Fitting an antibody to a helical face of a sigma-70 domain

How does a binder grip a surface that mixes aromatic rings with long, positively charged side chains? Rings offer packing, while charges give up water only at a price. That is the problem posed by our target, an RNA polymerase sigma-70 region 2 domain-containing protein from Bacteroidota.

Target sequence: MSYNSRYHHTAVQLQEEHLIIEAAKADPNNFAPLYDKYYKQIFGYLYQRMEDKDTAFDLTSQVFLKALTNLSKYEFKGVPFASWLYRIAHSELMQLFREQKINVVSMRILAT

Starting antibody Fv: VH: EVQLVESGGGLVQPGGSLRLSCAASGFTLSDNLMSWVRQAPGKGLEWVSVIYLEDGTEYADSVKGRFTISRHNSKNTLYLQMNSLRAEDTAVYYCARDTKKGLVWGQGTTVTVSS VL: DIVMTQSPSFLSASVGDRVTITCRASQGIDDFLAWYQQKPGKAPKLLIYAASRLESGVPSRFSGSGSGTEFTLTISSLQPEDFATYYCQQEYELFPPTFGQGTKLEIK

Backbone model:
Amino acid sequence: MSYNSRYHHTAVQLQEEHLIIEAAKADPNNFAPLYDKYYKQIFGYLYQRMEDKDTAFDLTSQVFLKALTNLSKYEFKGVPFASWLYRIAHSELMQLFREQKINVVSMRILAT
Amino acid sequence: EVQLVESGGGLVQPGGSLRLSCAASGFTLSDNLMSWVRQAPGKGLEWVSVIYLEDGTEYADSVKGRFTISRHNSKNTLYLQMNSLRAEDTAVYYCARDTKKGLVWGQGTTVTVSS
Amino acid sequence: DIVMTQSPSFLSASVGDRVTITCRASQGIDDFLAWYQQKPGKAPKLLIYAASRLESGVPSRFSGSGSGTEFTLTISSLQPEDFATYYCQQEYELFPPTFGQGTKLEIK
């Protein structure tokens, strides 16, 4: 059995997700289908890069909060919604690494 | 040990089709962002496509509508279906795992598109 | 997209030389930069990540430095196995991953 068709978005699938996104822009209560669809994979992406499950849960929550509060800024112009979410997740992860690096540098300066 | 082994490259005429495979071992492929990256003879590295963990794909503009990235989870194998091939698609195609340190590369498979 | 520009594109050097390769980003990318080594007929191999951190198994003669927009890969004493092409890659934006055009290091 091939997974080719399962991971290739059709024009119909993209149109239906687009309608859900537009409904969620008008009313945040309509965001739940997007959250349910993408939560597990965003968590998996972040957990793969974290050593701490609780931190990955916190970052995942922050990703979806940021996605919801900035949803009006999302425009489908060649950037699928999944790609936008992964970019938000990546940005949150990079911010965390920057904060952790600052703390590590401070500890090393004090110890030397 | 983590390994990525590409196969399915070969000689094909313009307008033809080819399917590339990437067998993964040492990790679960569906838990990772996986990409195809290509390198034309004597040229640099060019990203081609990514598949996300459960859903969604993204393509470089140069291959949109012609190439399809996919995977088979029980086989732990990534695929690239290449249709309507052009001379400029001639390259070594690498499978790559996106990690927090950077990309982990397979050995590559060569695609030659020539009349 | 973040454009990565390497210099020089080509470098001729002798065994034992100190070699420096530069990578410039079109915008600030903090220290989210990787360096790869590629030998003819082989896949790229990760050398440096986070601008300055050596990947496991990479000889200590390799070092990386820089942040923001300017980055340097240095080989302190060139060995015969170091003749290869070197690429930088930004890790700041997820997609598309963008690479420098490469620096080919050849024996003099």

Every structure here, and every gain, loss or tie, is estimated by computation rather than measured. H: and L: mark the antibody's heavy and light chains, each numbered sequentially, and unprefixed residues belong to the target. Each variant is built on and compared with the working design, the best so far.

1. Q: H:Leu53, in CDR-H2, packs against Gln41, Gly44, Tyr45 and Tyr86, and its backbone hydrogen-bonds to Tyr86. If I introduce H:p.Leu53Gln, does predicted binding go down?

A: Yes, it drops, so leucine stays. Glutamine hydrogen-bonds to Tyr86 but packs only against Tyr45. A polar amide probably fills this partly aromatic hollow less well than a branched hydrocarbon.

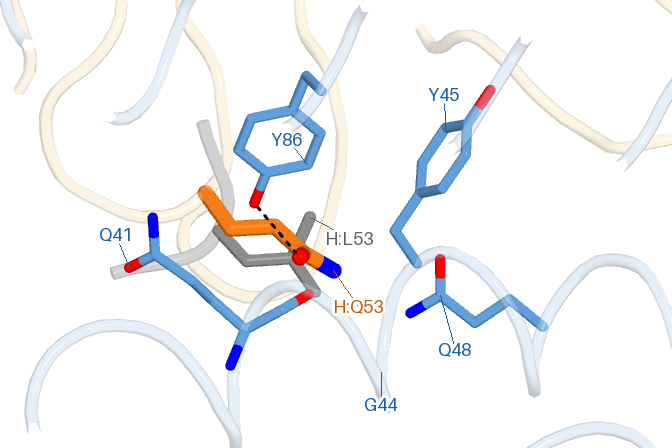
H:p.Leu53Gln beside Gln41, Gly44, Tyr45 and Tyr86, with the old side chain gray, the new one orange and target residues blue. Only one of the repeated predictions is pictured each time, with dashes for its possible hydrogen bonds; the description keeps to bonds found in a majority of the models.

2. Q: L:Asp31, in CDR-L1, lies against Lys101 and forms a salt bridge with it. Can I order L:p.Asp31Ser without worrying about losing predicted binding?

A: Yes, binding is expected to improve, and the swap joins the working design. Serine only grazes Lys101, so the contacts do not explain the gain. Perhaps the bridge never repays the cost of stripping water from both charges.

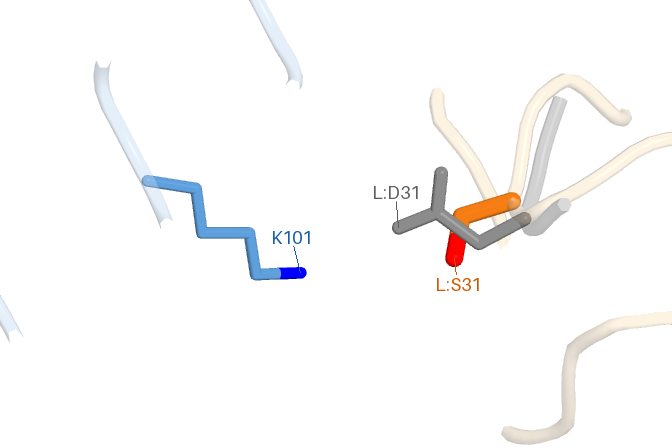
L:p.Asp31Ser near Lys101.

3. Q: H:Leu29, in CDR-H1, has no lasting contact with the target. Would you call H:p.Leu29Ile a gain or a loss?

A: Seemingly neither; the prediction is a wash, and leucine stays. Isoleucine makes no lasting contact either, and exchanging such similar side chains probably leaves the loop undisturbed.

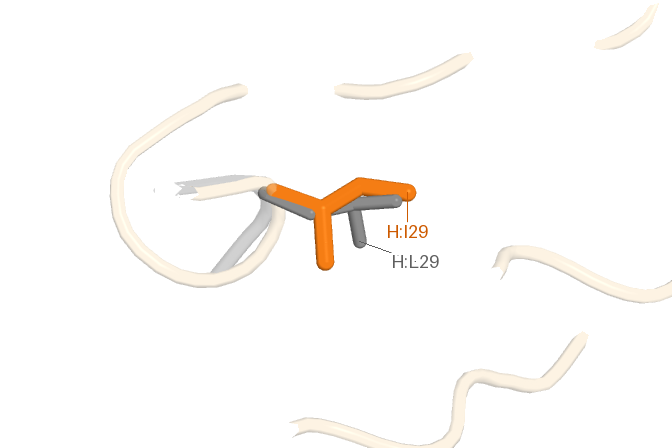
H:p.Leu29Ile, with no target residue near enough to draw.

4. Q: H:Leu33, in CDR-H1, rests on Tyr45 and Tyr86. Would H:p.Leu33Gly be preferred over the working design for engaging the target?

A: No, the working design is predicted to bind far better. The variant cannot be placed on the target with confidence. Glycine presumably leaves a gap beside the rings and may also loosen the backbone.

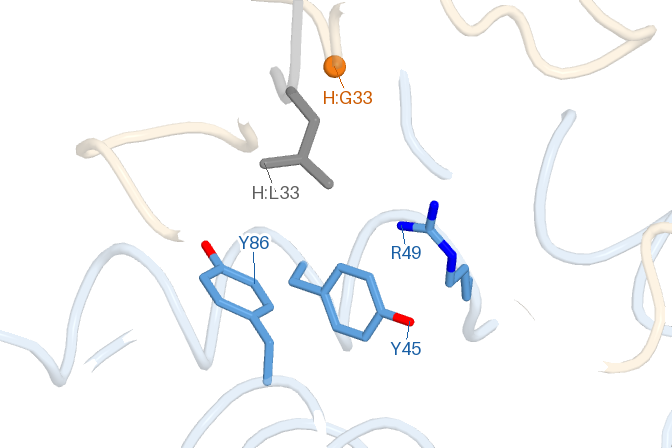
H:p.Leu33Gly with Tyr45, Arg49 and Tyr86.

5. Q: L:Phe95, in CDR-L3, hydrogen-bonds to Arg87 through its backbone. So if I introduce L:p.Phe95Leu, does modelled binding go down?

A: No, it holds steady, and phenylalanine stays. Leucine keeps the bond and adds packing on Arg87. Packing lost elsewhere, on Ala82, Tyr86 and Arg98, may cancel that benefit.

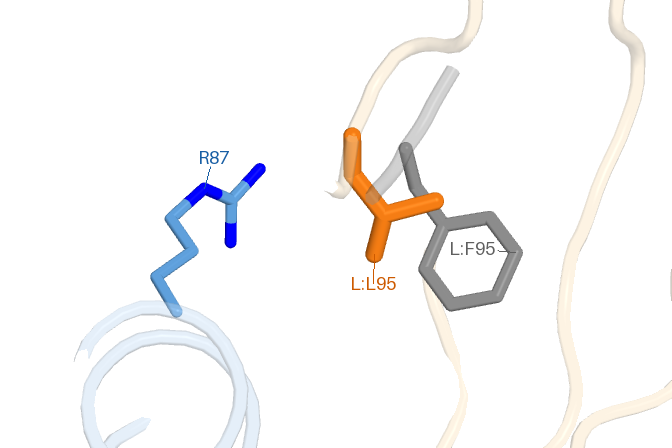
L:p.Phe95Leu beside Arg87.

6. Q: H:Tyr52, in CDR-H2, covers Ala82, Ser83 and Tyr86 and hydrogen-bonds to Ser83; L:Leu94, in CDR-L3, leans on Tyr86 and His90. Can I safely order H:p.Tyr52Met + L:p.Leu94Lys?

A: No, predicted binding falls sharply, and neither swap is kept. No reliable binding arrangement emerges. Methionine lacks the ring and hydroxyl, while lysine brings charge to an aromatic patch; either or both could be responsible.

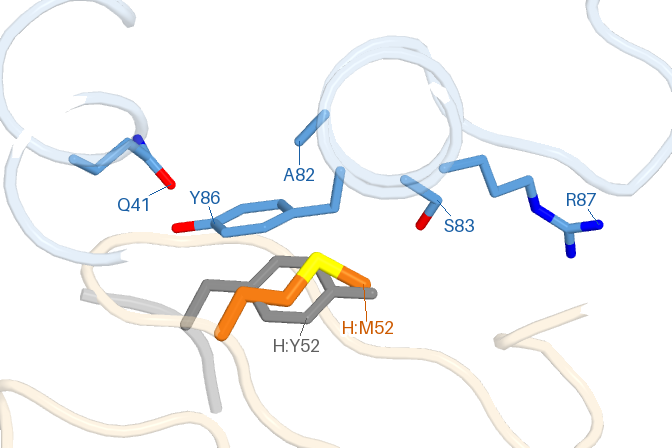
H:p.Tyr52Met with Ala82, Ser83, Tyr86 and Arg87.

7. Q: L:Tyr92, in CDR-L3, makes a backbone hydrogen bond to His90. In your view, is L:p.Tyr92Glu a gain or a loss?

A: Seemingly a gain, by the prediction, and we carry it forward. Glutamate keeps the bond and forms a salt bridge with Arg98, while L:Asp30 switches from Arg98 to Lys101. Giving each positive charge its own acidic partner probably helps.

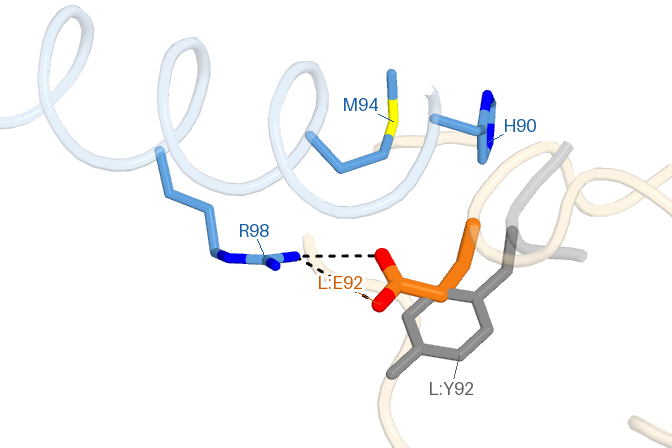
L:p.Tyr92Glu with His90, Met94 and Arg98.

8. Q: L:Glu92 now engages both His90 and Arg98. Would L:p.Glu92His be preferred over the working design?

A: No, the working design has the better computed binding. Histidine retains the backbone bond but loses the bridge. L:Asp30 returns to Arg98, and Lys101 loses both that partner and a hydrogen bond from L:Ser31. This supports the inference that position 92 benefits from negative charge.

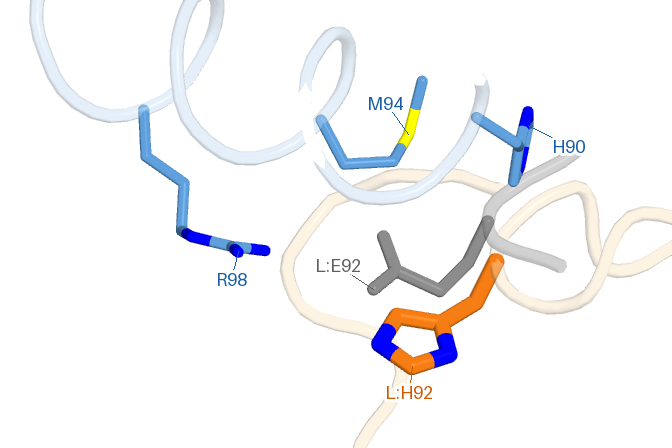
L:p.Glu92His with His90, Met94 and Arg98.

9. Q: In CDR-L3, L:Glu91 and L:Phe95 make backbone hydrogen bonds to His90 and Arg87, respectively. If I introduce L:p.Glu91Arg + L:p.Phe95Leu, does predicted binding go down?

A: No, it goes up, and both swaps are adopted. L:Arg91 keeps the His90 bond, while L:Leu95 packs on Arg87 without bonding to it. The antibody shifts, gaining packing on Ala82 and Tyr45 but losing some contact with Gln41 and Tyr86. The leucine swap alone ties in an earlier background, hinting that position 91 contributes, but the contacts offer no clear reason.

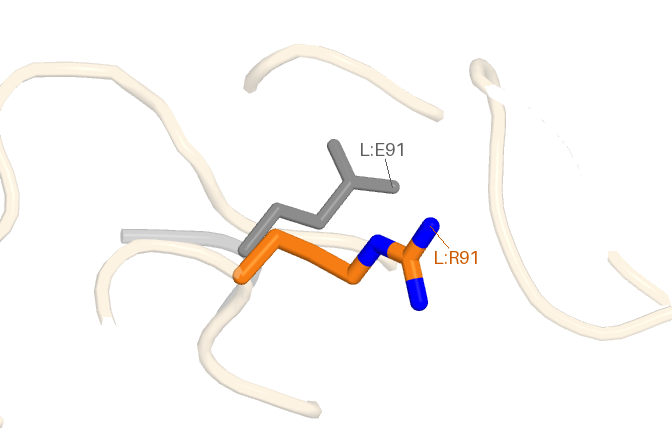
L:p.Glu91Arg, with no target residue near enough to draw.

10. Q: L:Arg53, in CDR-L2, does not consistently touch the target. Can I order L:p.Arg53Asn without worrying?

A: Yes, binding is expected to hold steady, though arginine stays. Asparagine also finds no regular partner, which probably explains the tie. Elsewhere, contacts with Tyr7 and His9 fade and L:Arg91 nears the like-charged Arg49, at no apparent net cost.

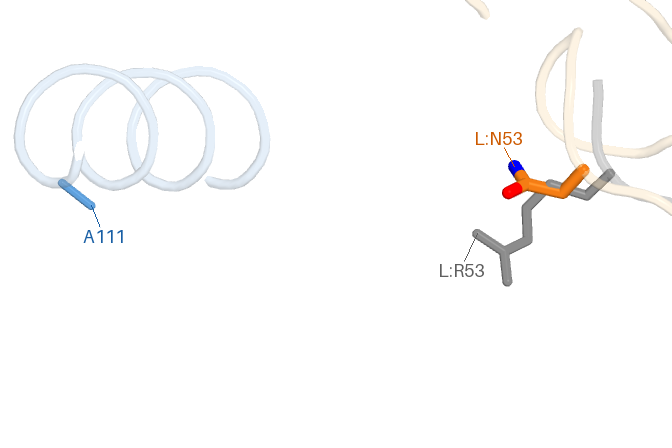
L:p.Arg53Asn near Ala111.

11. Q: H:Asp31, in CDR-H1, hydrogen-bonds to Gln48 through its backbone, and L:Leu94 packs against Tyr86 and His90. Would you tell me whether H:p.Asp31Ser + L:p.Leu94Tyr is a gain or a loss?

A: Seemingly a loss in modelled binding, so both are set aside. Serine preserves the Gln48 bond, but L:Tyr94 packs only on His90. H:Tyr52 loses its hold on Ala82 and its bond to Ser83, while H:Asp55 gains contacts with Tyr38 and Gln41. The bulkier ring may fit poorly, although neither swap is tested alone.

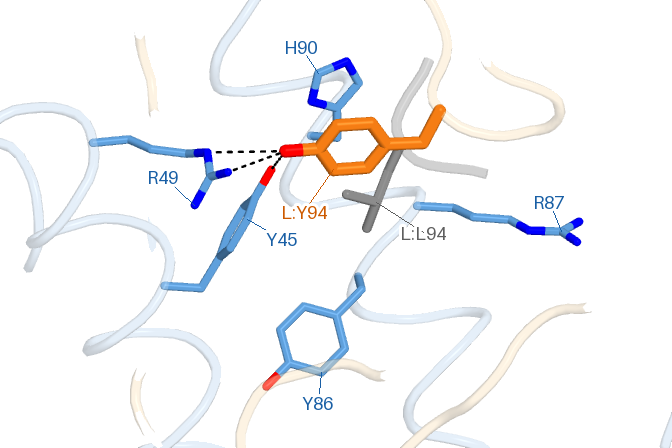
L:p.Leu94Tyr with Tyr45, Tyr86, Arg87 and His90.

12. Q: H:Tyr52 packs on Ala82, Ser83 and Tyr86 and bonds to Ser83, while L:Glu92 engages His90 and Arg98. Would H:p.Tyr52Phe + L:p.Glu92Tyr be preferred?

A: No, the working design is predicted to bind better. Phenylalanine keeps the packing but has no hydroxyl for Ser83. L:Tyr92 keeps the His90 bond but surrenders the Arg98 bridge to L:Asp30. The earlier variants at 92 suggest that losing the acid hurts, leaving the hydroxyl's own worth unsettled.

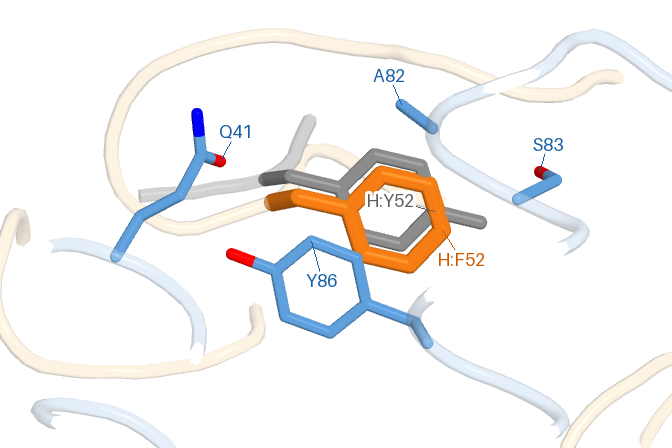
H:p.Tyr52Phe with Ala82, Ser83 and Tyr86.

13. Q: L:Arg91 reaches His90 through its backbone. So if I introduce L:p.Arg91Met, does computed binding go down?

A: No, it holds steady, and arginine stays. Methionine makes the same bond, although the antibody shifts and loses contacts with Tyr7 and His9. Positive charge thus seems unnecessary here; any earlier benefit at 91 may come from removing glutamate.

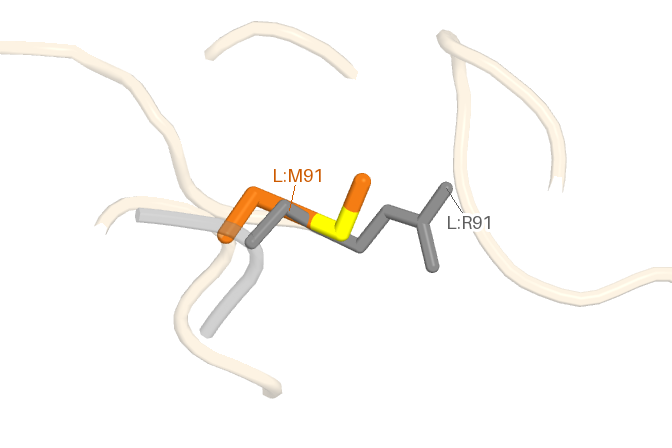
L:p.Arg91Met, with no target residue near enough to draw.

14. Q: H:Lys100, in CDR-H3, lies along Arg49 and hydrogen-bonds to the backbone of Thr112. Can I order H:p.Lys100Leu without fear of a loss?

A: Yes, predicted binding is about level, so lysine stays. Leucine gives up that bond but packs on both Arg49 and Phe97, and other contacts reshuffle. Added nonpolar contact plausibly offsets the polar losses.

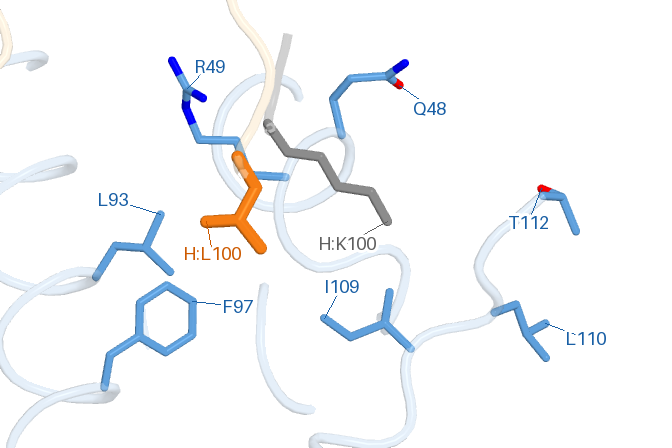
H:p.Lys100Leu with Arg49, Phe97 and Thr112.

15. Q: H:Asp55, in CDR-H2, forms a salt bridge with Lys37 and hydrogen bonds with His9 and Gln41; L:Phe32, in CDR-L1, covers Met94, Phe97 and Arg98. Is H:p.Asp55Arg + L:p.Phe32Ile a gain or a loss?

A: Seemingly a large loss in predicted binding, and neither swap is kept. H:Arg55 loses those bonds and presses its positive charge against Lys37. L:Ile32 reaches only Met94, and H:Tyr52 loses its Ser83 bond. Repulsion and reduced packing could both contribute; their shares are unknown.

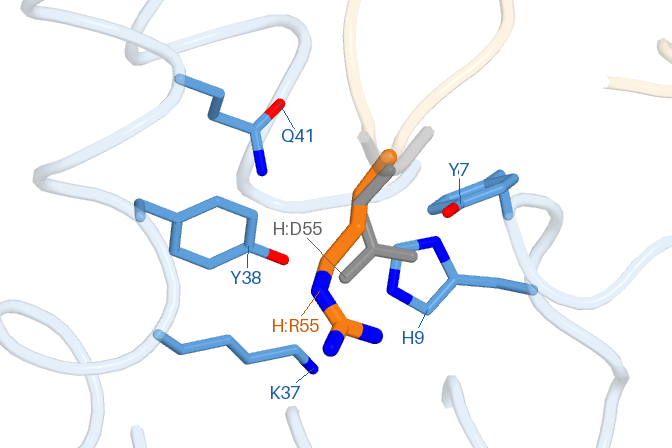
H:p.Asp55Arg with His9, Lys37 and Gln41.

The best design overall is variant 9, carrying L:p.Asp31Ser + L:p.Glu91Arg + L:p.Tyr92Glu + L:p.Phe95Leu. It is predicted to bind far better than the start, with a confidently modelled interface.

Final sequence: VH: EVQLVESGGGLVQPGGSLRLSCAASGFTLSDNLMSWVRQAPGKGLEWVSVIYLEDGTEYADSVKGRFTISRHNSKNTLYLQMNSLRAEDTAVYYCARDTKKGLVWGQGTTVTVSS VL: DIVMTQSPSFLSASVGDRVTITCRASQGIDSFLAWYQQKPGKAPKLLIYAASRLESGVPSRFSGSGSGTEFTLTISSLQPEDFATYYCQQREELLPPTFGQGTKLEIK

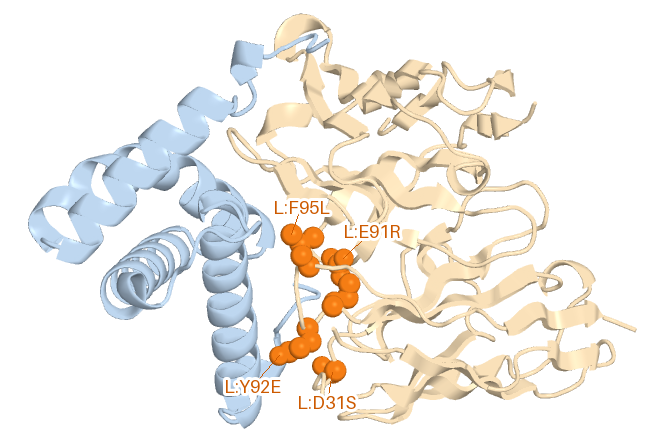
The whole final complex, with the target pale blue, the antibody pale orange and side chains that differ from the start as orange spheres.

So what does this target want? The predictions favor leucines at H:33 and H:53 beside Tyr45, and an acid at L:92 for Arg98, leaving L:Asp30 to meet Lys101. Serine beats a second acid at L:31. On the weaker evidence of paired swaps, they favor keeping H:Tyr52 over Ser83 and Tyr86, L:Leu94 against Tyr86 and His90, L:Phe32 over Met94 and Phe97, and H:Asp55 beside Lys37. H:Glu58 and H:Asp98 pair with Arg87 and Arg49 but go untested, while H:29, H:100, L:53, L:91 and L:95 show some latitude.

The predictions argue against hollowing out the leucine contacts or making them polar, removing the acid facing Arg98 and, less certainly, aiming a positive charge at Lys37.